# Editing a nanobody against a bacterial ABM domain protein

The target was a small bacterial protein containing an ABM domain. The site combined a helical surface, where acidic residues mix with leucine and methionine, with a neighboring proline-bearing loop and the strand that follows it.

Target sequence: MSIWVILKSQVKSEKYDDLMGFLEKNLPRVRSFPGCFGVSVQRSSDDRTMLFQERWLSRSHHESYLESISQNGVMEALAGFLEKPPEILYLEDVDI

Starting nanobody: EVQLVESGGGLVQAGGSLRLSCVASGIIPMGPYSAWYRQPPGNERDWVATILYHAHNIADSVKGRFTVSRDNAKNTLYLQMNSLEPEDTATYYCWDHAFVIWGQGTLVTVSS

The predicted pose of the binder on its target:
């Protein structure tokens, strides 16, 4: 059963535009990673909160992605735009 | 009950070094997503450093002076603090994604 993965991030002051440039280059990589069904990105009106809403085949597929980017420098580069590490939630649909 | 236990704090003169340790006290091991936070006297808890799998990230205020590491064999998280300044005085807490409750922390006092 596929799952939602939600990442909530706090963007450093004055780093929003740089982060957008970074994401433009890097989101295609996550969208093409095995088990990723899609990624959408939302922001708060003050550009300080950024939400990544992702659909994955399983939690382990997303964890494989995280491990992959922890080895190639992408995660460290992403962290440079953020005040602190993102919150990560793994969620299932509720059939109601 | 399972909790995180911090140790290695103490009184140190400015310019000195300390190494903090964090272990889980129960049967649940720490996972791949762990961090250090600190709470200066009278202030909110602030993020210091994170390990997520192979990635290490350090807060700008201590970059170049602090490093974070893990000994997988001992399931122990470390914070190495060098070139300590009075502004680093705080209670230091470890955090791990698998754990819900903060421990007691370990007090670091840096004197002028």
């Amino acid at each position: 059963m596929s799952i939602w993965v939600i990442l909530k991030s706090q963007v450093k002051s004055e780093k929003y535009d740089d982060l957008m440039g970074f994401l433009e280059k890097n989101l295609p990589r996550v969208r093409s990673f095995p088990g990723c069904f899609g990624v959408s990105v939302q922001r708060s009106s003050d550009d300080r909160t950024m939400l990544f809403q992702e659909r994955w085949l399983s939690r382990s597929h997303h964890e494989s992605y995280l491990e992959s980017i922890s080895q190639n420098g992408v995660m460290e580069a992403l962290a440079g735009f953020l005040e602190k590490p993102p919150e990560i939630l793994y969620l299932e649909d509720v059939d109601i | 009950e399972v909790q995180l236990v911090e140790s290695g704090g103490g009184l140190v003169q400015a310019g000195g070094s300390l190494r903090l340790s964090c272990v889980a006290s129960g049967i649940i091991p720490m996972g791949p997503y762990s961090a250090w936070y600190r709470q200066p006297p009278g202030n909110e808890r602030d993020w210091v450093a994170t390990i997520l799998y192979h990635a290490h990230n350090i807060a700008d205020s201590v970059k170049g002076r602090f490093t974070v590491s893990r000994d997988n064999a001992k399931n122990t998280l470390y914070l190495q603090m060098n070139s300590l300044e009075p502004e680093d005085t705080a209670t230091y807490y470890c955090w791990d994604h698998a754990f819900v409750i903060w421990g007691q922390g370990t007090l670091v006092t840096v004197s002028s």

Numbering runs sequentially along each chain, with no antibody scheme applied. All structures and binding effects here were computed, and none is an experimental finding.

In the starting model, the binder's CDR2 lay along the helices. Its CDR1 residue Y33 rested on target P85 and I88 and hydrogen-bonded to the P86 backbone. From the framework, W47 covered target E83 to P85, and D60 formed a salt bridge with target K12. Each step was compared with the parent sequence, meaning the best design up to that point.

## Step 1: T50S, A55I, N57G

T50S, A55I and N57G together were predicted to compromise binding. These CDR2 positions had touched target P85, S70 and M75, and A79, respectively. The variant could not be placed reliably, so lost packing at 50 and 57 and crowding at 55 were only possible explanations.

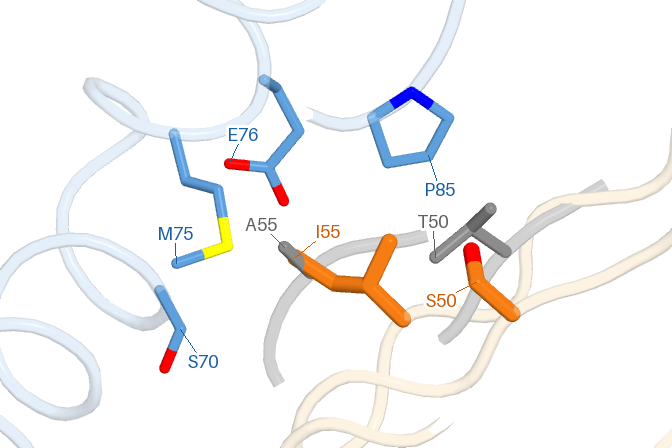
Binder changes A55I and T50S near target S70, M75, E76 and P85, with old side chains gray, new ones orange and target residues blue. Throughout, dashed lines are the polar contacts of just the one model drawn; the description keeps to bonds found in a majority of the models.

## Step 2: Y33F, Y53W

Carrying Y33F and Y53W, the modelled complex appeared less stable than with the parent sequence. Its geometry was uncertain. Phenylalanine lacks the hydroxyl that presumably bonded to the target's P86 backbone, and tryptophan may have been too large against target L66 and E67.

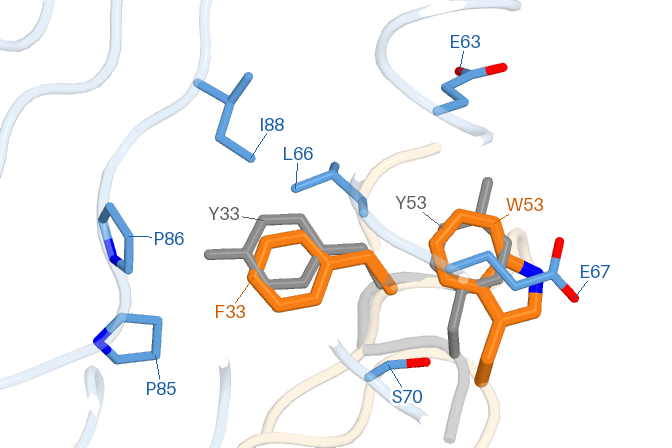
Y33F and Y53W laid onto the earlier pose, near target L66, E67, P85, P86 and I88.

## Step 3: L52I, Y53D, A55R

L52I, Y53D and A55R made the nanobody a worse predicted binder. No dependable arrangement emerged. Binder L52 had lain against target M75, and Y53 against L66 and E67. Aspartate there may have been repelled by E67, while arginine needed far more room than A55.

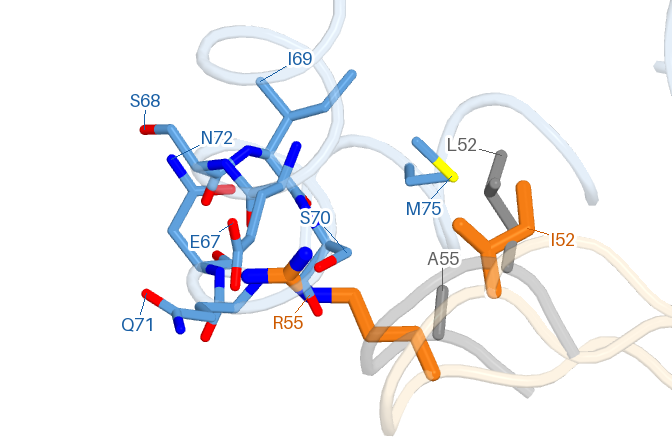
A55R and L52I laid onto the earlier pose, near target S70, Q71 and M75.

## Step 4: Y53G, H54S, I58Y

In the Y53G, H54S, I58Y variant, predicted binding was weaker. Binder H54 had hydrogen-bonded to target S70 and Q71, while I58 had no persistent contact. The new interface was unresolved, though glycine plainly left no side chain to cover target L66.

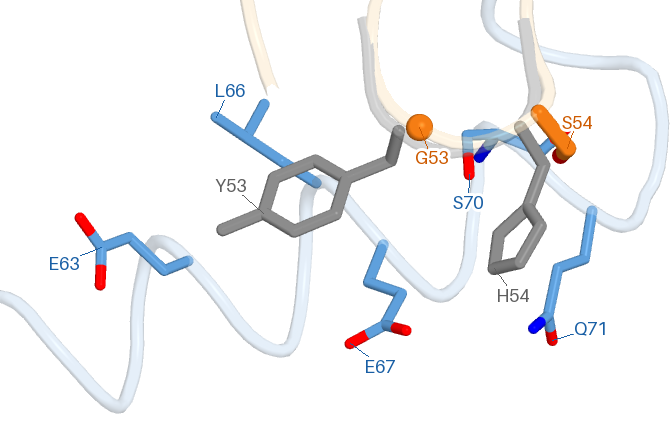
H54S and Y53G laid onto the earlier pose, near target L66, E67, S70 and Q71.

## Step 5: L52F, Y53F, N57L

L52F, Y53F and N57L appeared to boost predicted binding greatly, and this became the parent sequence. Where L52 had reached only target M75, F52 also met L66 and I88, spanning helix and strand. F53 kept L66 and E67 and added E63. L57 extended the old A79 contact to E76 and P85. Nearby, binder H54 picked up target E67, and A55 picked up E76. Fuller burial of the nonpolar patch was the likely reason, though no single change could be credited.

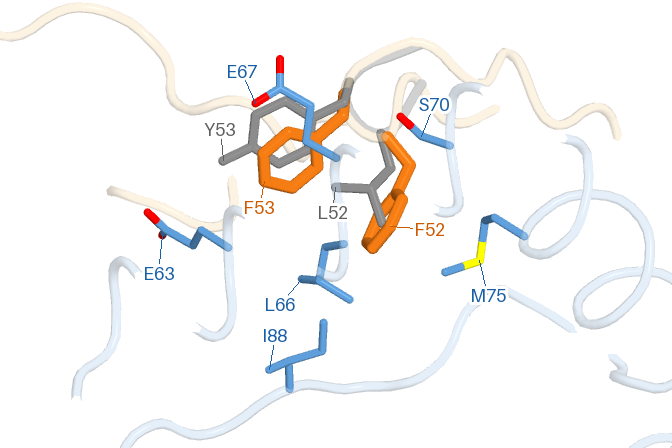
Y53F and L52F against target E63, L66, E67, M75 and I88.

## Step 6: H54S, H56E, F99D

Carrying H54S, H56E and F99D, the complex was predicted to be more stable, and all three were kept. S54 gave up the histidine's contacts with target Q71 but retained hydrogen bonds to E67 and, through its backbone, to S70. Position 56 lost a marginal contact with target E76, which binder A55 also left, and CDR3 position 99 stayed clear of the target. The contacts did not explain the gain. H54S had also been part of step 4, so that loss could have come from its companions.

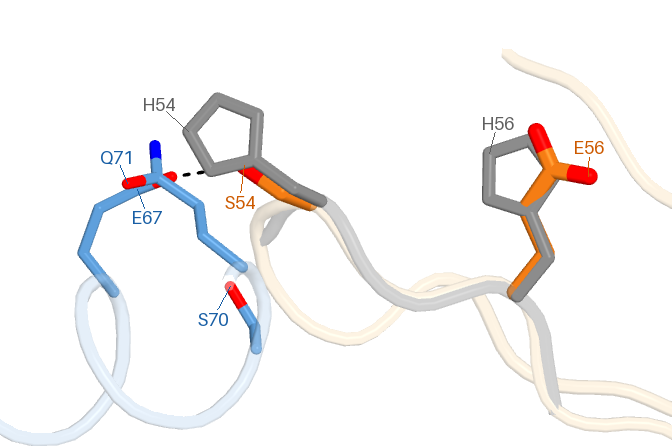
H54S and H56E, with target E67, S70 and Q71.

## Step 7: Y33H, T50V, A55D

Y33H, T50V and A55D left the nanobody binding far worse in the prediction. The model settled on no clear placement. Histidine may have been too short to reproduce Y33's bond to the target backbone. Valine removed a hydroxyl beside target P85, and aspartate brought charge near S70 on already acidic helices.

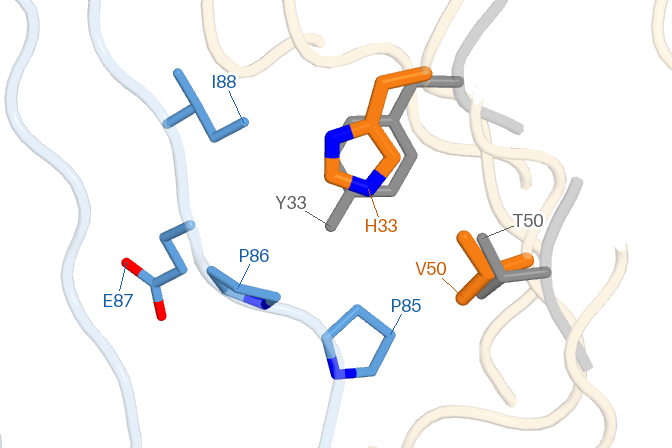
Y33H and T50V near target P85, P86 and I88.

## Step 8: T50M, F53S, L57N

In the T50M, F53S, L57N variant, computed binding was much weaker. The docking was ambiguous, but serine and asparagine would presumably have uncovered the surface that F53 and L57 had buried, including target L66 and M75. Methionine also added length beside target P85.

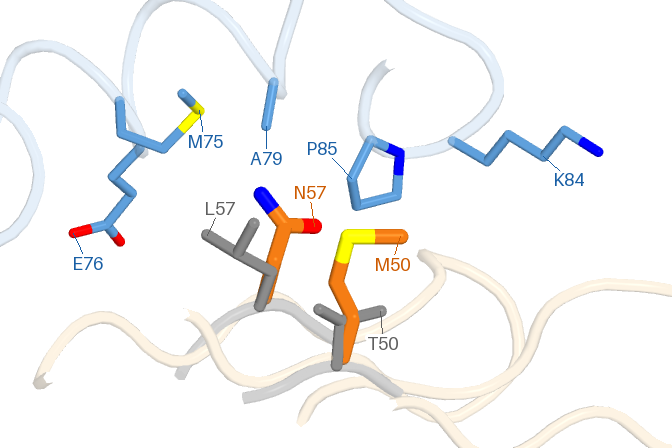
L57N and T50M laid onto the earlier pose, near target M75, A79 and P85.

## Step 9: Y33F, S54N, L57N

Y33F, S54N and L57N were predicted to compromise binding severely. No trustworthy structure resulted. The set removed the Y33 hydroxyl again, enlarged the serine bonded to target E67, and put an amide against M75 and P85. Any of these could have contributed.

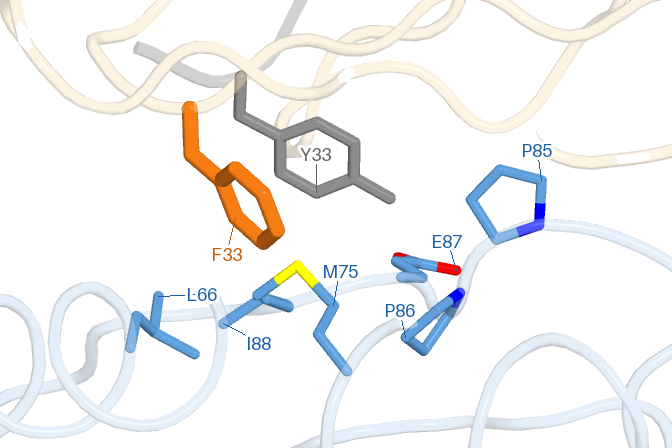
Y33F near target P85, P86 and I88.

## Step 10: A98D, V100N

Carrying A98D and V100N, the modelled complex appeared more stable, and this became the parent sequence. Neither CDR3 residue had held a lasting contact before. D98 now formed a salt bridge with target R59, although it also sat near the like-charged E63, while N100 stayed off the target. Binder H97 shifted from target Y90 to I88. The salt bridge was the most plausible source of the gain, but it was not tested alone.

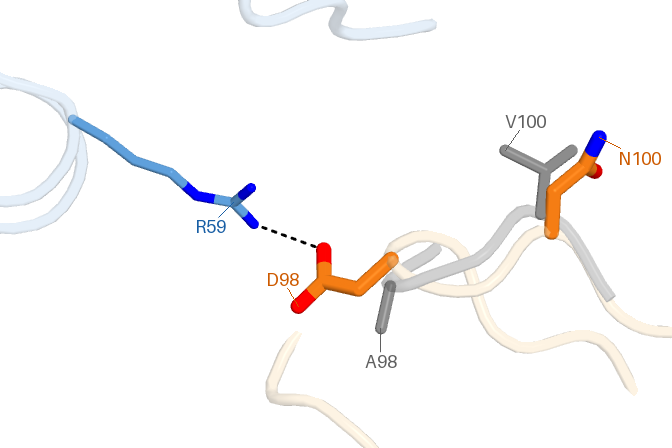
A98D and V100N, with target R59.

## Step 11: F52Y, L57F

F52Y and L57F made predicted binding far worse. Y52 kept target M75 and I88 but traded L66 for P85 and P86. F57 left M75 and E76 and reached L82 and K84. Binder F53 lost E63 and E67, and S54 switched its hydrogen bond from E67 to E76. The larger side chains seemed to have displaced CDR2 from its seat on the helices.

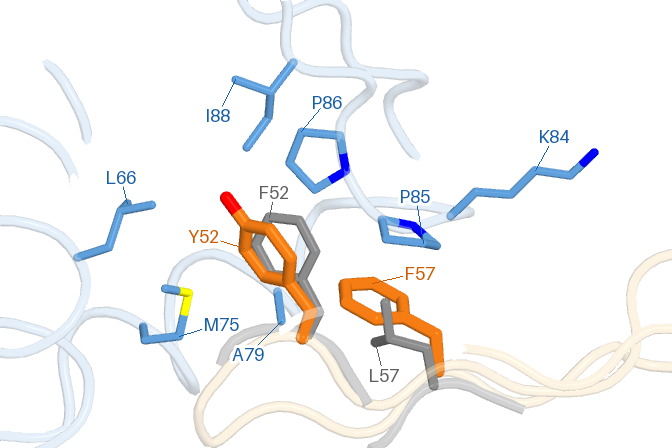
L57F and F52Y, with the old binder laid onto the new pose, near target L66, M75, K84, P85 and I88.

## Step 12: F53M, S54D

In the F53M, S54D variant, the bond with the target was predicted to be weaker. M53 touched the same residues as the ring had: target E63, L66 and E67. D54 kept the backbone bond to S70 and gained one to Q71, but replaced the hydrogen bond to E67 with a close approach of like charges. That repulsion probably hurt, even though binder D98 no longer crowded E63.

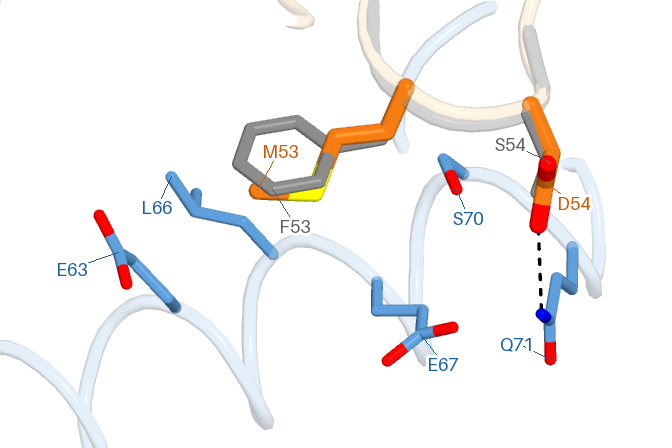
F53M and S54D against target E63, L66, E67, S70 and Q71.

## Step 13: L57G, D98Y

L57G and D98Y appeared to reduce predicted binding sharply. The variant's position was poorly defined. Glycine could not supply leucine's packing on target M75, E76, A79 and P85, and tyrosine had no charge to pair with R59.

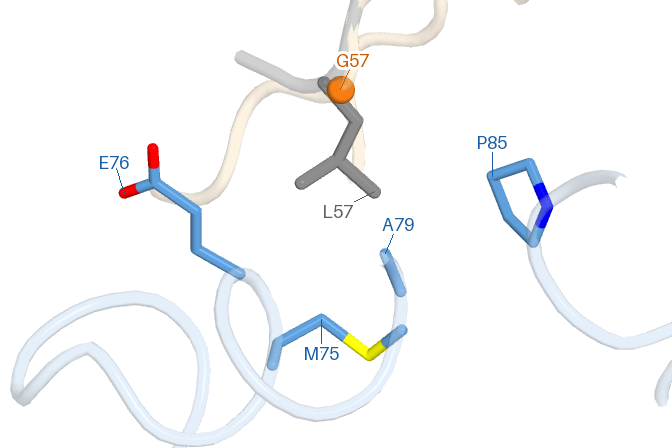
L57G laid onto the earlier pose, near target M75, E76, A79 and P85.

## Step 14: F53L, S54L, A55E

Carrying F53L, S54L and A55E, the complex was computed to be far less stable. Its contacts could not be read with confidence. The changes removed the ring over target L66 and the hydroxyl bonded to E67, and put a long acidic side chain where alanine had sat against S70.

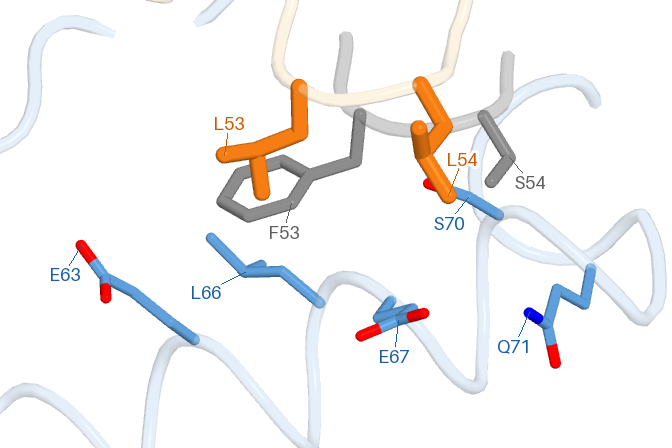
F53L and S54L near target L66, E67 and S70.

## Step 15: F52N, F53I, S54D

F52N, F53I and S54D gave a much poorer predicted binder. Again the orientation was unclear. Both rings covering target L66 were gone, and a carboxylate had returned beside E67, so poorer burial and repulsion may have combined.

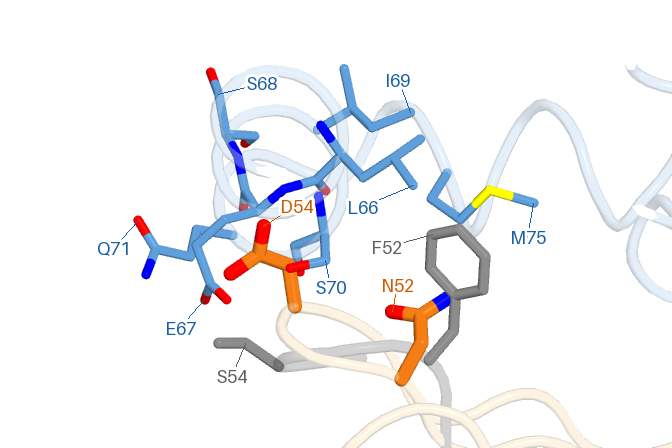
S54D and F52N laid onto the earlier pose, near target L66, E67, S70 and M75.

## Step 16: A55Q, H97Y

In the A55Q, H97Y variant, modelled binding was far weaker. Q55 still touched target S70, and Y97 kept the histidine's packing and backbone hydrogen bond at I88, so their own contacts did not explain the drop. Binder S54 lost its bond to E67 and exchanged packing on S70 for a hydrogen bond, while D98 drew away from E63. This suggested that the added bulk had shifted the loops.

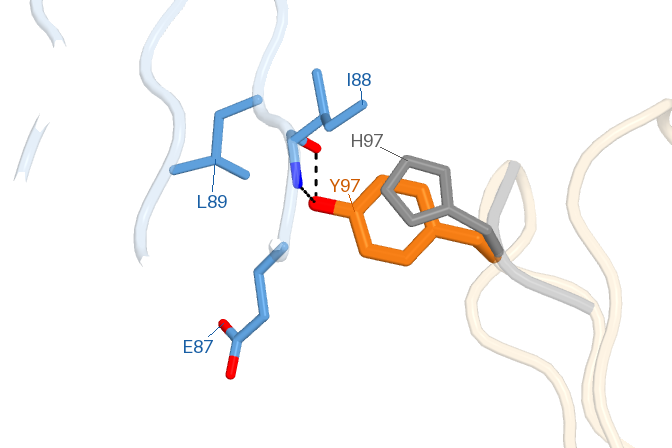
H97Y beside target E87, I88 and L89.

## Step 17: Y33D, L57I

Y33D and L57I were predicted to weaken binding greatly. Y33 had packed on target P85 and I88 and bonded to the backbone of P85 and P86, whereas D33 held no stable contact. I57 kept M75, A79 and P85 but lost E76, and binder S54 again let go of E67. Losing the tyrosine was probably the larger cost.

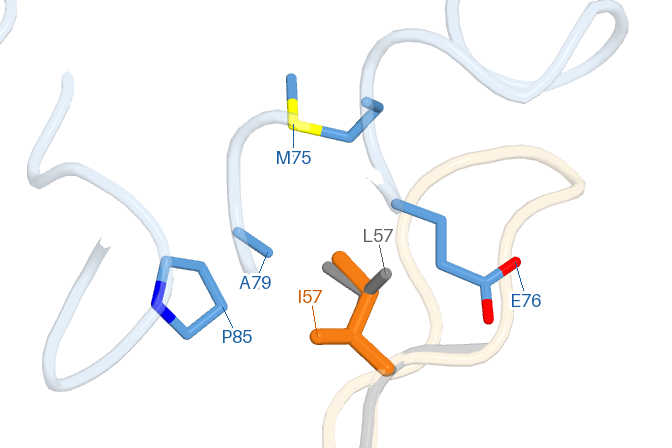
L57I against target M75, E76, A79 and P85.

## The final design

The best design came from step 10 and carried L52F, Y53F, H54S, H56E, N57L, A98D, F99D and V100N. It was predicted to bind far better than the start, with a confidently modelled interface.

Final nanobody: EVQLVESGGGLVQAGGSLRLSCVASGIIPMGPYSAWYRQPPGNERDWVATIFFSAELIADSVKGRFTVSRDNAKNTLYLQMNSLEPEDTATYYCWDHDDNIWGQGTLVTVSS

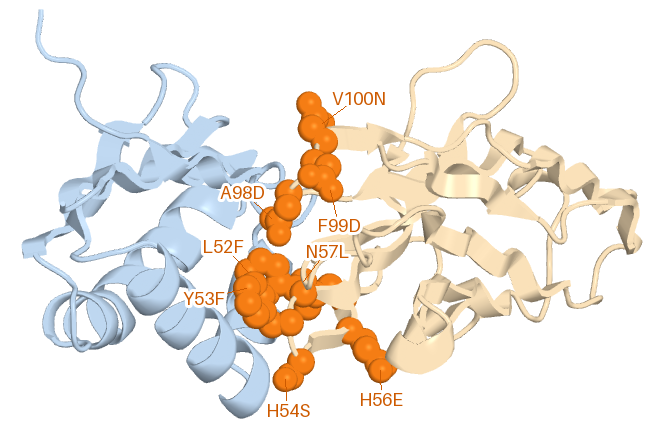
The whole final complex, with the target pale blue, the binder pale orange and side chains that differ from the start as orange spheres.

## What this target wants from a binder

The predictions favored closely fitted nonpolar side chains over target L66, M75, P85 and I88: phenylalanine at binder positions 52 and 53, and leucine at 57. They also favored tyrosine at 33, whose ring packed on the proline loop while the residue hydrogen-bonded to its backbone.

Around that core, the favored binder had a small hydrogen-bonding serine at 54 for target E67 and S70, compact T50 and A55, and H97 against I88. Acidic residues suited places with a basic partner, D98 facing target R59 and D60 facing K12. Framework Y37 and W47 covered target K84.

The predictions disfavored designs that put acids beside target E67, small or polar residues at 52, 53 or 57, extra bulk at 52, 55, 57 or 97, or any tested replacement for Y33. Because changes always came in groups, these preferences were inferences about each position.